Minibinder variants against an Alistipes cupin domain protein

The binder covers a surface made mostly of loops on a cupin type-2 domain-containing protein from Alistipes. Prolines, valines, glycines and a phenylalanine make up much of this patch, together with a few charged side chains. All structures and binding effects described here are computational predictions, and none comes from an experiment.

Target sequence: MSDGKGPTAERIAASSSSWNGEPLPAYPAGRPLVSLLRILIPPHARLEEHFHPVVNAGVVLRGELTVVAGNGTERTFRPGEGIVEMVGTLHYGENRGDDEVELVMFYAGAEGVPLSVKSEP

Starting design, a 91-residue minibinder: GIPPATPGQMDRVGRLLSELRSAARALPARLLSAMARQLLEGLREEEGIQLSPSEVREFYRRLRRSARTRRDREFTRAFYDVGMEVARAAQ

Predicted structure:
């Protein structure tokens, strides 16, 4: 128990590159539209492949999220870990575990720009 | 057939295309067709707007006229190609 200590802050992610090392693009120039999504992924579920046109980052609250990029690179994020997600790279999220995954994602978006774009067949 | 877009709908599509083209400047050229397709599908599915070939050509001219970068021109071509494909399939 930490006694007498005031508020603390821990930097759980800070980067100008996505988790796979690709440089992040500039923020959109248009009128901002900030979005926060709470995403719940059932055990053993896979999200549809997509890419993001805007910078997005978040944190895993419960479960373990595996993100799989189109080039075969993947990374698993655990509760408390920050995610600086890819922009302009096809990927999908997957819950390989037996517990529900819960995460919150922030999108630095703009009016008229979707948060994600599904891959073409 | 499909009713022509109203002037208000044309204004909305123009604004969405302008915003999408701006976002496209940050993306690899190989992804621009997917962006355009998702916009057009969303317009049809969520708002009941299906551009005719002539309406696609009108927006193509607007986008071409205002293009400032190579990526703007690449987005304009991707929009035209997908837009004509979708519009012709809807006839």
């Amino acid at each position: 128990m930490s006694d007498g200590k005031g508020p603390t802050a821990e930097r759980i992610a800070a980067s100008s590159s996505s988790w796979n090392g690709e440089p992040l693009p500039a923020y959109p120039a248009g009128r901002p539209l900030v979005s926060l999504l709470r995403i719940l992924i059932p055990p053993h579920a896979r999200l549809e492949e997509h890419f993001h046109p805007v910078v997005n980052a978040g944190v895993v609250l419960r479960g373990e999220l595996t993100v799989v990029a189109g080039n075969g690179t993947e990374r698993t994020f655990r509760p408390g870990e920050g995610i600086v997600e890819m922009v302009g790279t096809l990927h999908y999220g997957e819950n390989r575990g037996d517990d529900e995954v819960e995460l919150v994602m922030f999108y630095a978006g703009a009016e008229g720009v979707p948060l994600s774009v599904k891959s073409e067949p | 057939g499909i009713p022509p877009a109203t002037p208000g709908q044309m204004d909305r599509v123009g604004r969405l295309l302008s915003e999408l083209r701006s976002a496209a400047r940050a993306l690899p050229a190989r992804l621009l067709s997917a962006m355009a397709r998702q916009l057009l599908e969303g317009l049809r599915e969520e708002e009941g707007i299906q551009l005719s070939p002539s309406e696609v050509r009108e927006f193509y001219r607007r986008l071409r006229r205002s293009a400032r970068t190579r990526r703007d021109r690449e987005f304009t071509r991707a929009f035209y190609d997908v837009g004509m494909e979708v519009a012709r399939a809807a006839q």

At the start, binder helix 1 lays L16, E19, L20 and A23 along the target loop from E111 to P114, while binder A26 meets target P25. In the binder's connecting loop, L27 rests on target P53. Helix 2 gathers L31, A34 and M35 around target F51. Further along, binder R37 forms a salt bridge with target E120, and binder Q38 hydrogen-bonds to the target backbone at S116 and K118. Every mutation is in the binder, and each mutant is made from and compared with the incumbent, the best design so far.

With E19N, in helix 1, predicted binding is improved. The glutamate lies against target E111 and G112, whereas the asparagine contacts target A110 and hydrogen-bonds to the E111 backbone. A neutral amide probably suits this spot because it can bond to the main chain without putting a negative charge beside an acidic residue. Nearby, binder S22 gains a hydrogen bond to the target A29 backbone and binder L20 shifts from target P114 to V113, although binder Q38 loses its bond to target K118. E19N is carried forward.

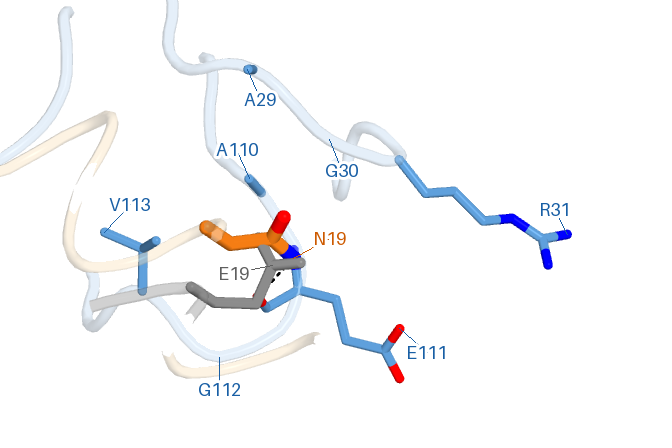
E19N beside target A110, E111 and G112, with the old side chain in gray, the new one in orange and target residues in blue. Each close-up shows one of several predicted models, with close polar atoms joined by dashes; the text counts only contacts that most of the models share.

A23S, a turn further along helix 1, scores below the incumbent. Serine keeps the alanine's contact with target V113 and adds a hydrogen bond to the target P53 backbone, but packing is lost between binder S22 and target A29 and between binder M35 and target P53. The new bond may not repay the cost of taking a hydroxyl out of water and into largely nonpolar surroundings. Alanine stays.

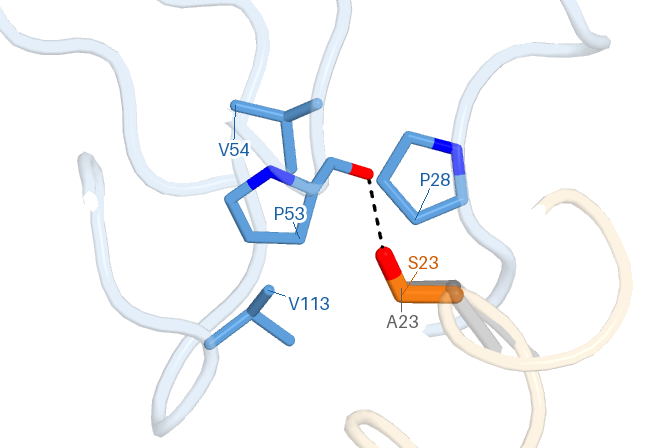
A23S among target P28, P53, V54 and V113.

The double mutant N19D and L20P leaves predicted binding essentially unchanged. The aspartate only grazes target A29 and E111, giving up the asparagine's backbone bond, while proline keeps the leucine's contact with target V113. Binder L16 comes away from target E111 and G112, but binder L27, L31 and L39 gain contacts with target F51, L90 and P114, respectively. These shifts may offset one another, and the effects of the two mutations cannot be separated. Neither is kept.

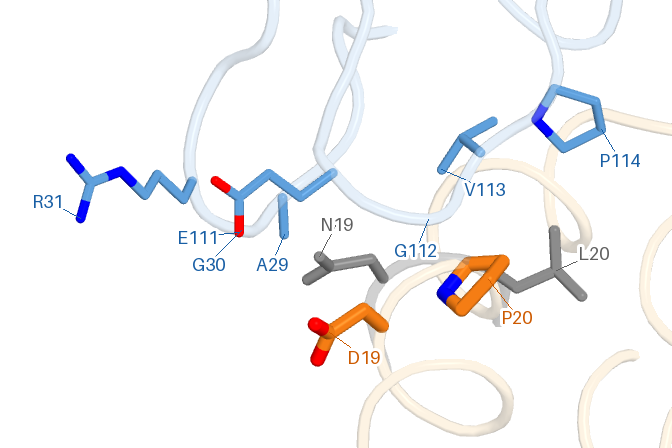
N19D and L20P with target A29 and the stretch from E111 to P114.

The predicted effect of S22I, also in helix 1, is negative. Serine sits against target P28 and A29 and hydrogen-bonds to the A29 backbone. Isoleucine has no hydroxyl and retains only the packing against A29, which suggests that added nonpolar bulk is a poor exchange for a small polar group that reaches the main chain. The incumbent stands.

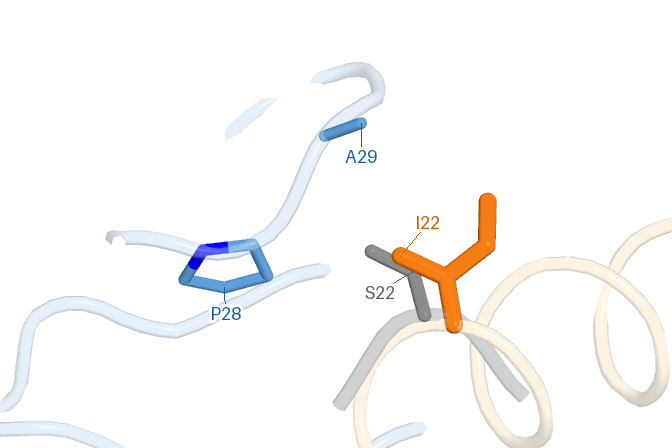
S22I next to target P28 and A29.

In helix 2, A34V reduces predicted binding. Alanine rests against target E120, and valine contacts target V117 instead, while binder L27 picks up target F51. That exchange does not clearly explain the drop. One possibility is that valine, which branches close to the backbone, fits this helical position less comfortably. The mutation is dropped.

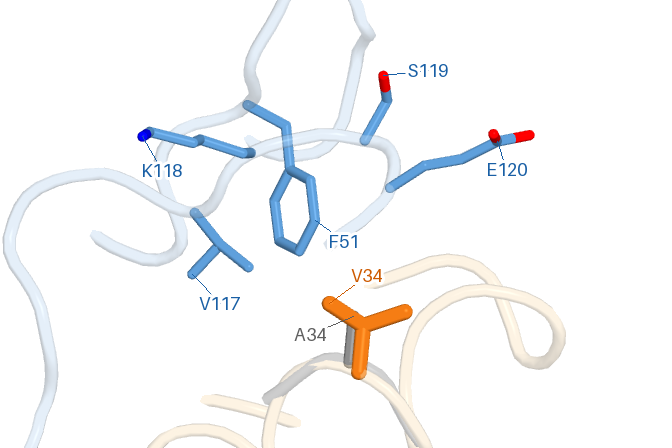
A34V with target F51, V117 and E120.

R12K, in helix 1, scores about level with the incumbent. Arginine forms a salt bridge with target E111, while lysine, despite having the same charge, makes no lasting contact with the target. The bridge appears to contribute little, as is common for ion pairs that compete with water. R12 is retained.

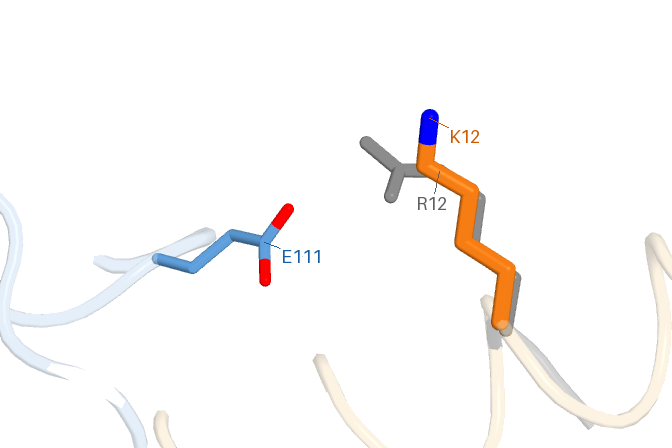
R12K near target E111.

Predicted binding is about the same after R62E. This position is in helix 3, and neither side chain holds a contact with the target, so the charge reversal probably has little to act on. It is not carried forward.

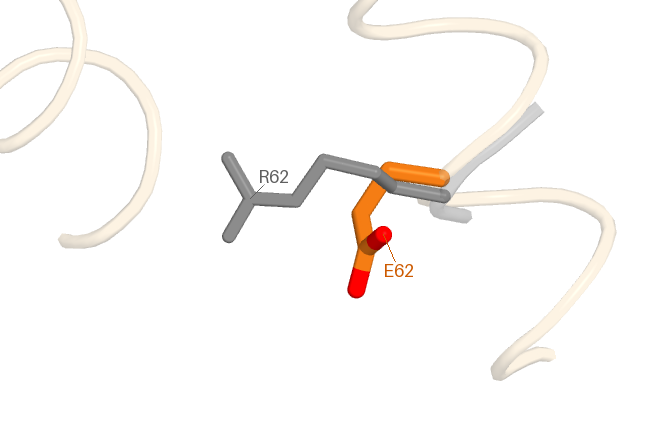
R62E, with no target residue close enough to be drawn.

M35L, in helix 2, has a positive predicted effect. Methionine contacts target F51 and P53. Leucine keeps P53 and reaches target P114, while binder L27 takes up the contact with F51. The less flexible leucine may settle more readily between proline rings from separate target loops, with the phenylalanine still covered by a neighbour. This mutant becomes the incumbent.

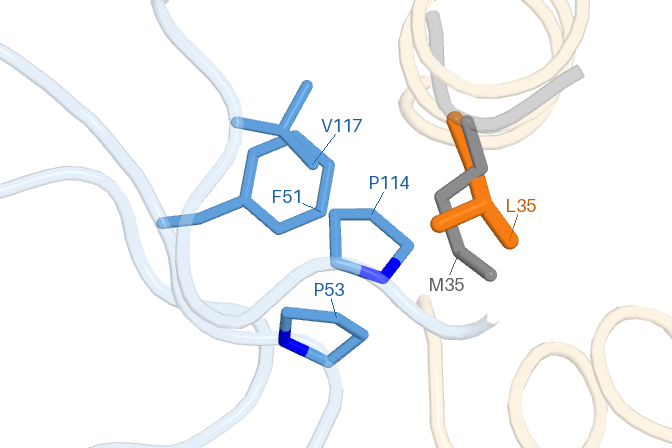
M35L among target F51, P53, P114 and V117.

L16Y, in helix 1, scores far above the incumbent. Tyrosine lies against target E111 and G112, just as leucine does, and binder A23 loosens its contact with target V113, so the contacts alone do not account for so large a gain. A plausible reading is that glycine leaves the target backbone exposed and a broad, flat ring covers it better than a branched aliphatic group. L16Y is kept.

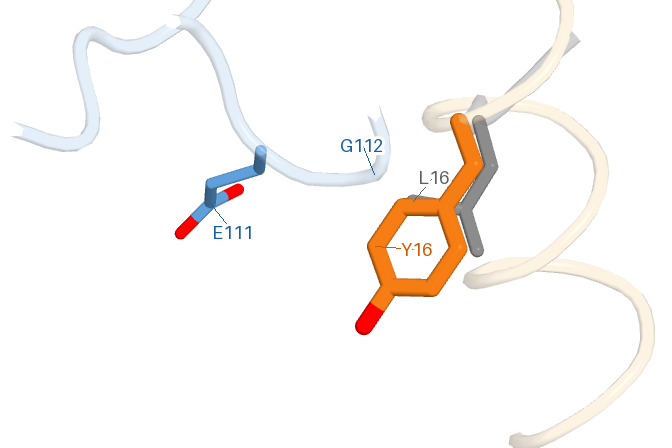
L16Y beside target E111 and G112.

With R37M, in helix 2, predicted binding is effectively unchanged. In this incumbent the arginine only brushes target E120, and methionine finds no stable partner. Binder A34 also loses its packing and its backbone hydrogen bond to E120, with no evident penalty. This edge of the interface seems to bear little load. Arginine remains.

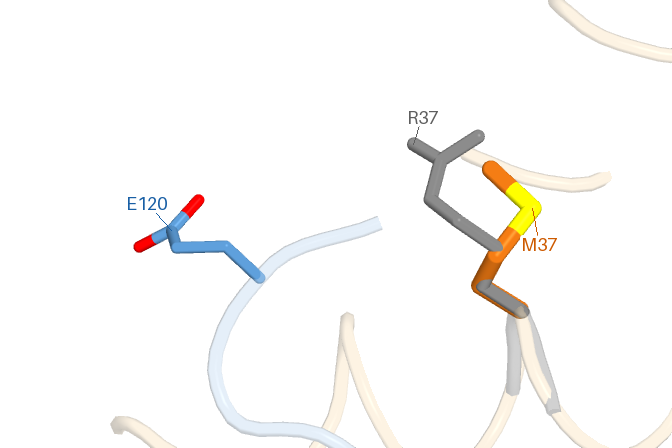
R37M near target E120.

G42N, further along helix 2, improves predicted binding. Glycine has no persistent target contact, and asparagine only skims target P114. The clearer changes are nearby: binder Q38 regains its hydrogen bond to the target K118 backbone, and binder E41 forms a salt bridge with the same lysine. The benefit may therefore be indirect, perhaps because replacing a flexible glycine steadies this part of the helix. G42N joins the incumbent.

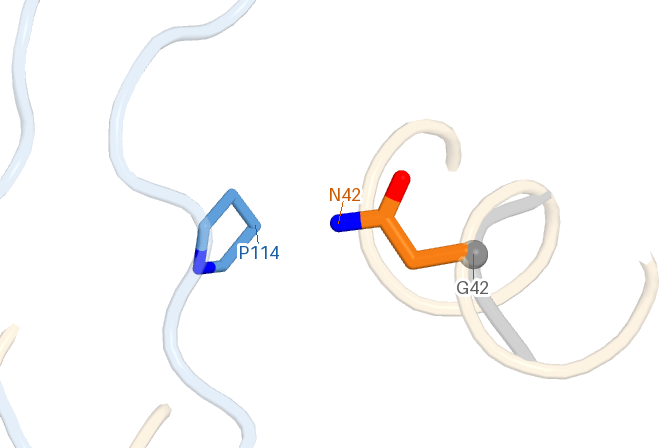
G42N near target P114.

Predicted binding is reduced by Y16T. Where tyrosine spans target E111 and G112, threonine reaches only G112. The shorter side chain probably covers too little of the loop, and its branching near the backbone is generally less favorable in a helix. Tyrosine is retained.

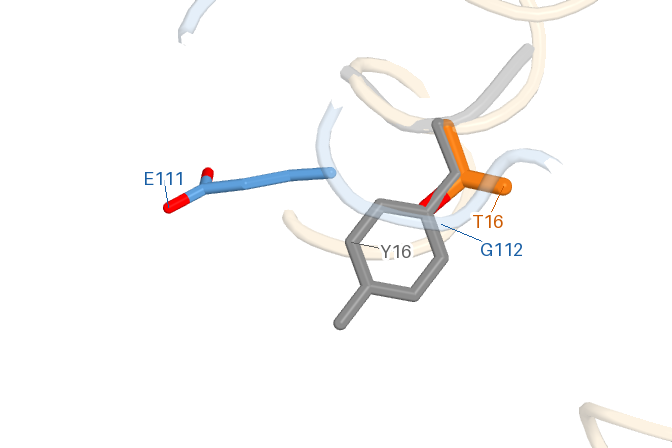
Y16T beside target E111 and G112.

R37N has a roughly neutral predicted effect. Here the arginine does form a salt bridge with target E120, and asparagine replaces it with only a glancing contact at target P121. Binder A34 again lets go of E120, and binder Q38 loses its bond to the target K118 backbone. As with methionine, the hold on E120 looks dispensable, and the Q38 bond does not appear essential either. The incumbent stays as it is.

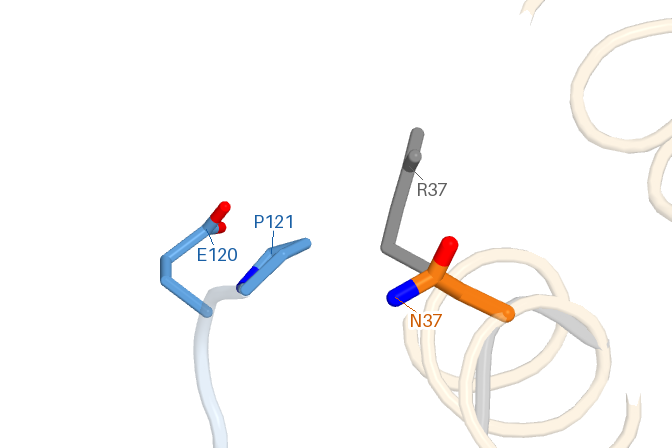
R37N with target E120 and P121.

A34N scores about the same as the incumbent. Alanine's packing and backbone hydrogen bond with target E120 give way to hydrogen bonds from asparagine to the target backbone at K118 and S119, and binder R37 loses its salt bridge. This looks like an even trade of polar contacts. It also suggests that valine's difficulty here lies in its shape or lack of polarity more than its size. A34 is kept.

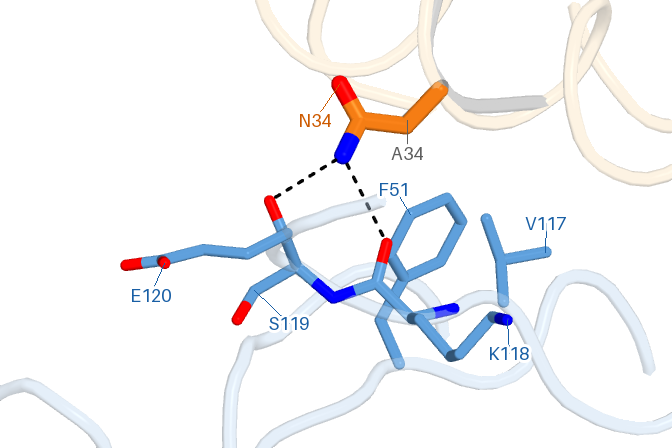
A34N with target F51 and the stretch from V117 to E120.

Y16F leaves predicted binding practically unchanged. Phenylalanine covers target E111 and G112 as tyrosine does. Since the two differ only by a hydroxyl, the ring is the likely source of tyrosine's advantage over leucine. The incumbent keeps Y16.

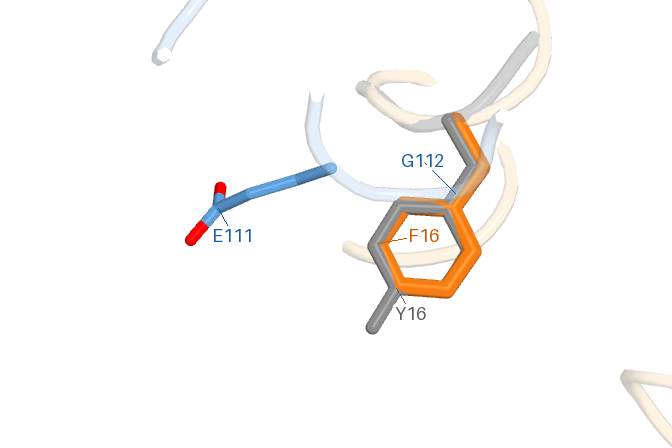
Y16F beside target E111 and G112.

For S33P, in helix 2, the predicted effect is negligible. Serine and proline both make only marginal contact with target E120. Proline often disrupts a helix, but it may be tolerated here because the position is near the start of one. The mutation is not adopted.

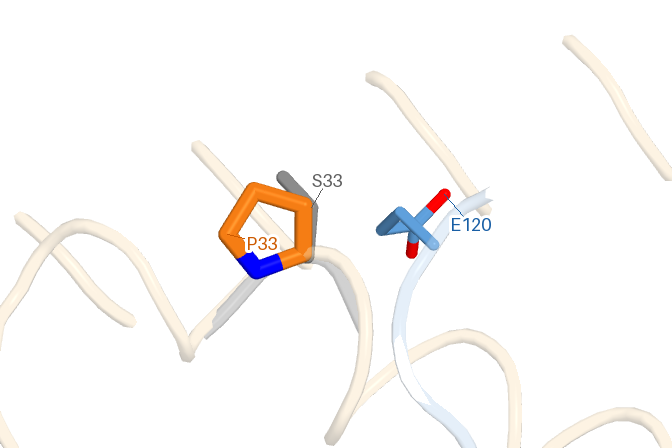
S33P near target E120.

Together, A23Y in helix 1 and L39F in helix 2 score above the incumbent. Alanine is only just within reach of target P28, P53 and V113, whereas tyrosine nestles among target P28, V54, G109, A110 and V113 and hydrogen-bonds to the G109 backbone. At binder position 39, leucine's faint contacts with target G112 and P114 become firmer phenylalanine packing against G112. In exchange, binder L20 loses target P114, and binder S22 loses target P28 and its bond to target A29. Tyrosine seems to fill a nonpolar hollow while finding a partner for its hydroxyl, but neither mutation is tested alone, so the gain belongs to the pair. Both are carried forward.

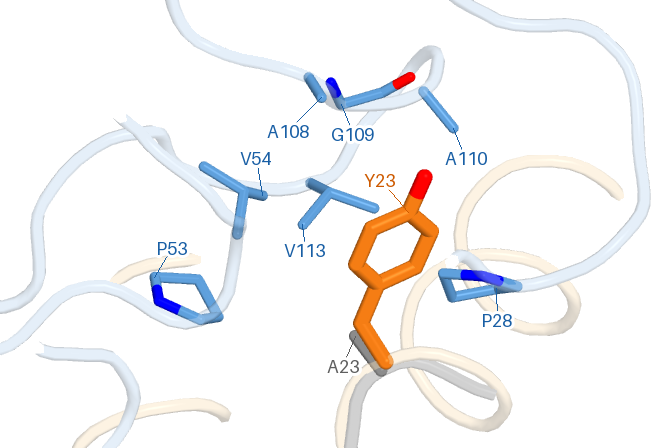
A23Y among target P28, V54, G109, A110 and V113.

Y16R scores on a par with the incumbent. Arginine preserves the packing against target E111 and G112 and adds a salt bridge to E111. Its long chain and flat guanidinium group may cover the loop much as a ring does, with the charge pair bringing no net advantage. Tyrosine stays.

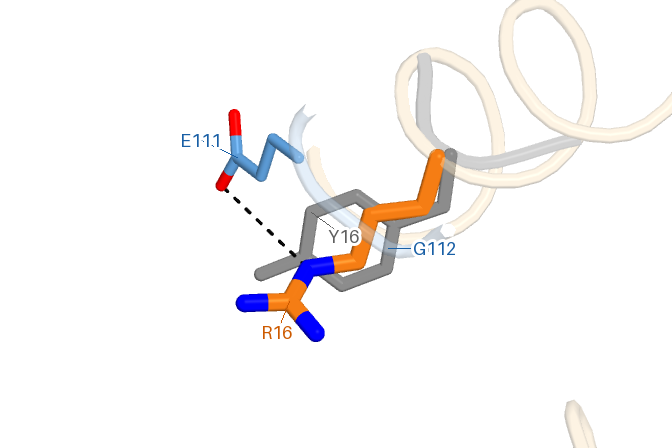
Y16R beside target E111 and G112.

With Y23M and L27W combined, predicted binding is greatly reduced. Methionine still touches target P28, V54 and V113, but it loses G109, A110 and the backbone hydrogen bond. In the binder's connecting loop, tryptophan contacts target F51 and P53 as leucine does, while neighbouring binder A26 loses target P25. A less completely filled hollow, crowding by the larger tryptophan, or both could be responsible. Neither mutation is kept.

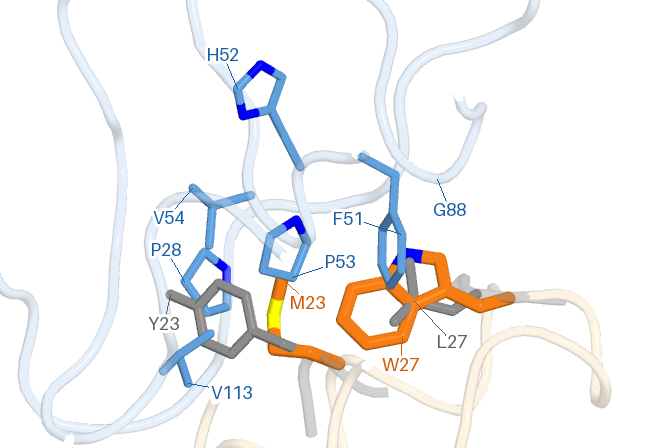
Y23M and L27W with target P28, F51, P53, V54 and V113.

The best design overall carries L16Y, E19N, A23Y, M35L, L39F and G42N. It scores far above the starting design, and its interface is predicted with confidence.

Final sequence: GIPPATPGQMDRVGRYLSNLRSYARALPARLLSALARQFLENLREEEGIQLSPSEVREFYRRLRRSARTRRDREFTRAFYDVGMEVARAAQ

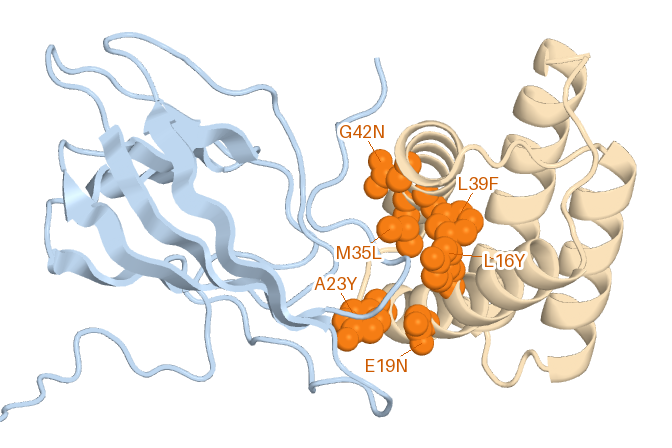
The whole final complex, with the target in pale blue, the binder in pale orange and the side chains that differ from the start as orange spheres.

The predictions favor a binder that covers the target segment from G109 to P114 with broad side chains and hydrogen-bonds to its backbone. On helix 1, that means a large residue with a flat group at position 16, where tyrosine, phenylalanine and arginine perform similarly, and a neutral asparagine over glutamate at 19. Tyrosine at 23 and phenylalanine at 39 are favored as a pair. Binder leucines at 27, 31 and 35 cover the nonpolar patch at target F51 and P53, with leucine preferred to methionine at 35, and asparagine is preferred to glycine at 42.

The predictions disfavor threonine at binder position 16, isoleucine in place of serine at 22, serine at 23, valine at 34 and, most strongly, methionine at 23 combined with tryptophan at 27. They are largely indifferent to the substitutions tried at 12, 33, 37 and 62, which suggests that close coverage of the target's loops matters more than salt bridges to its E111 or E120.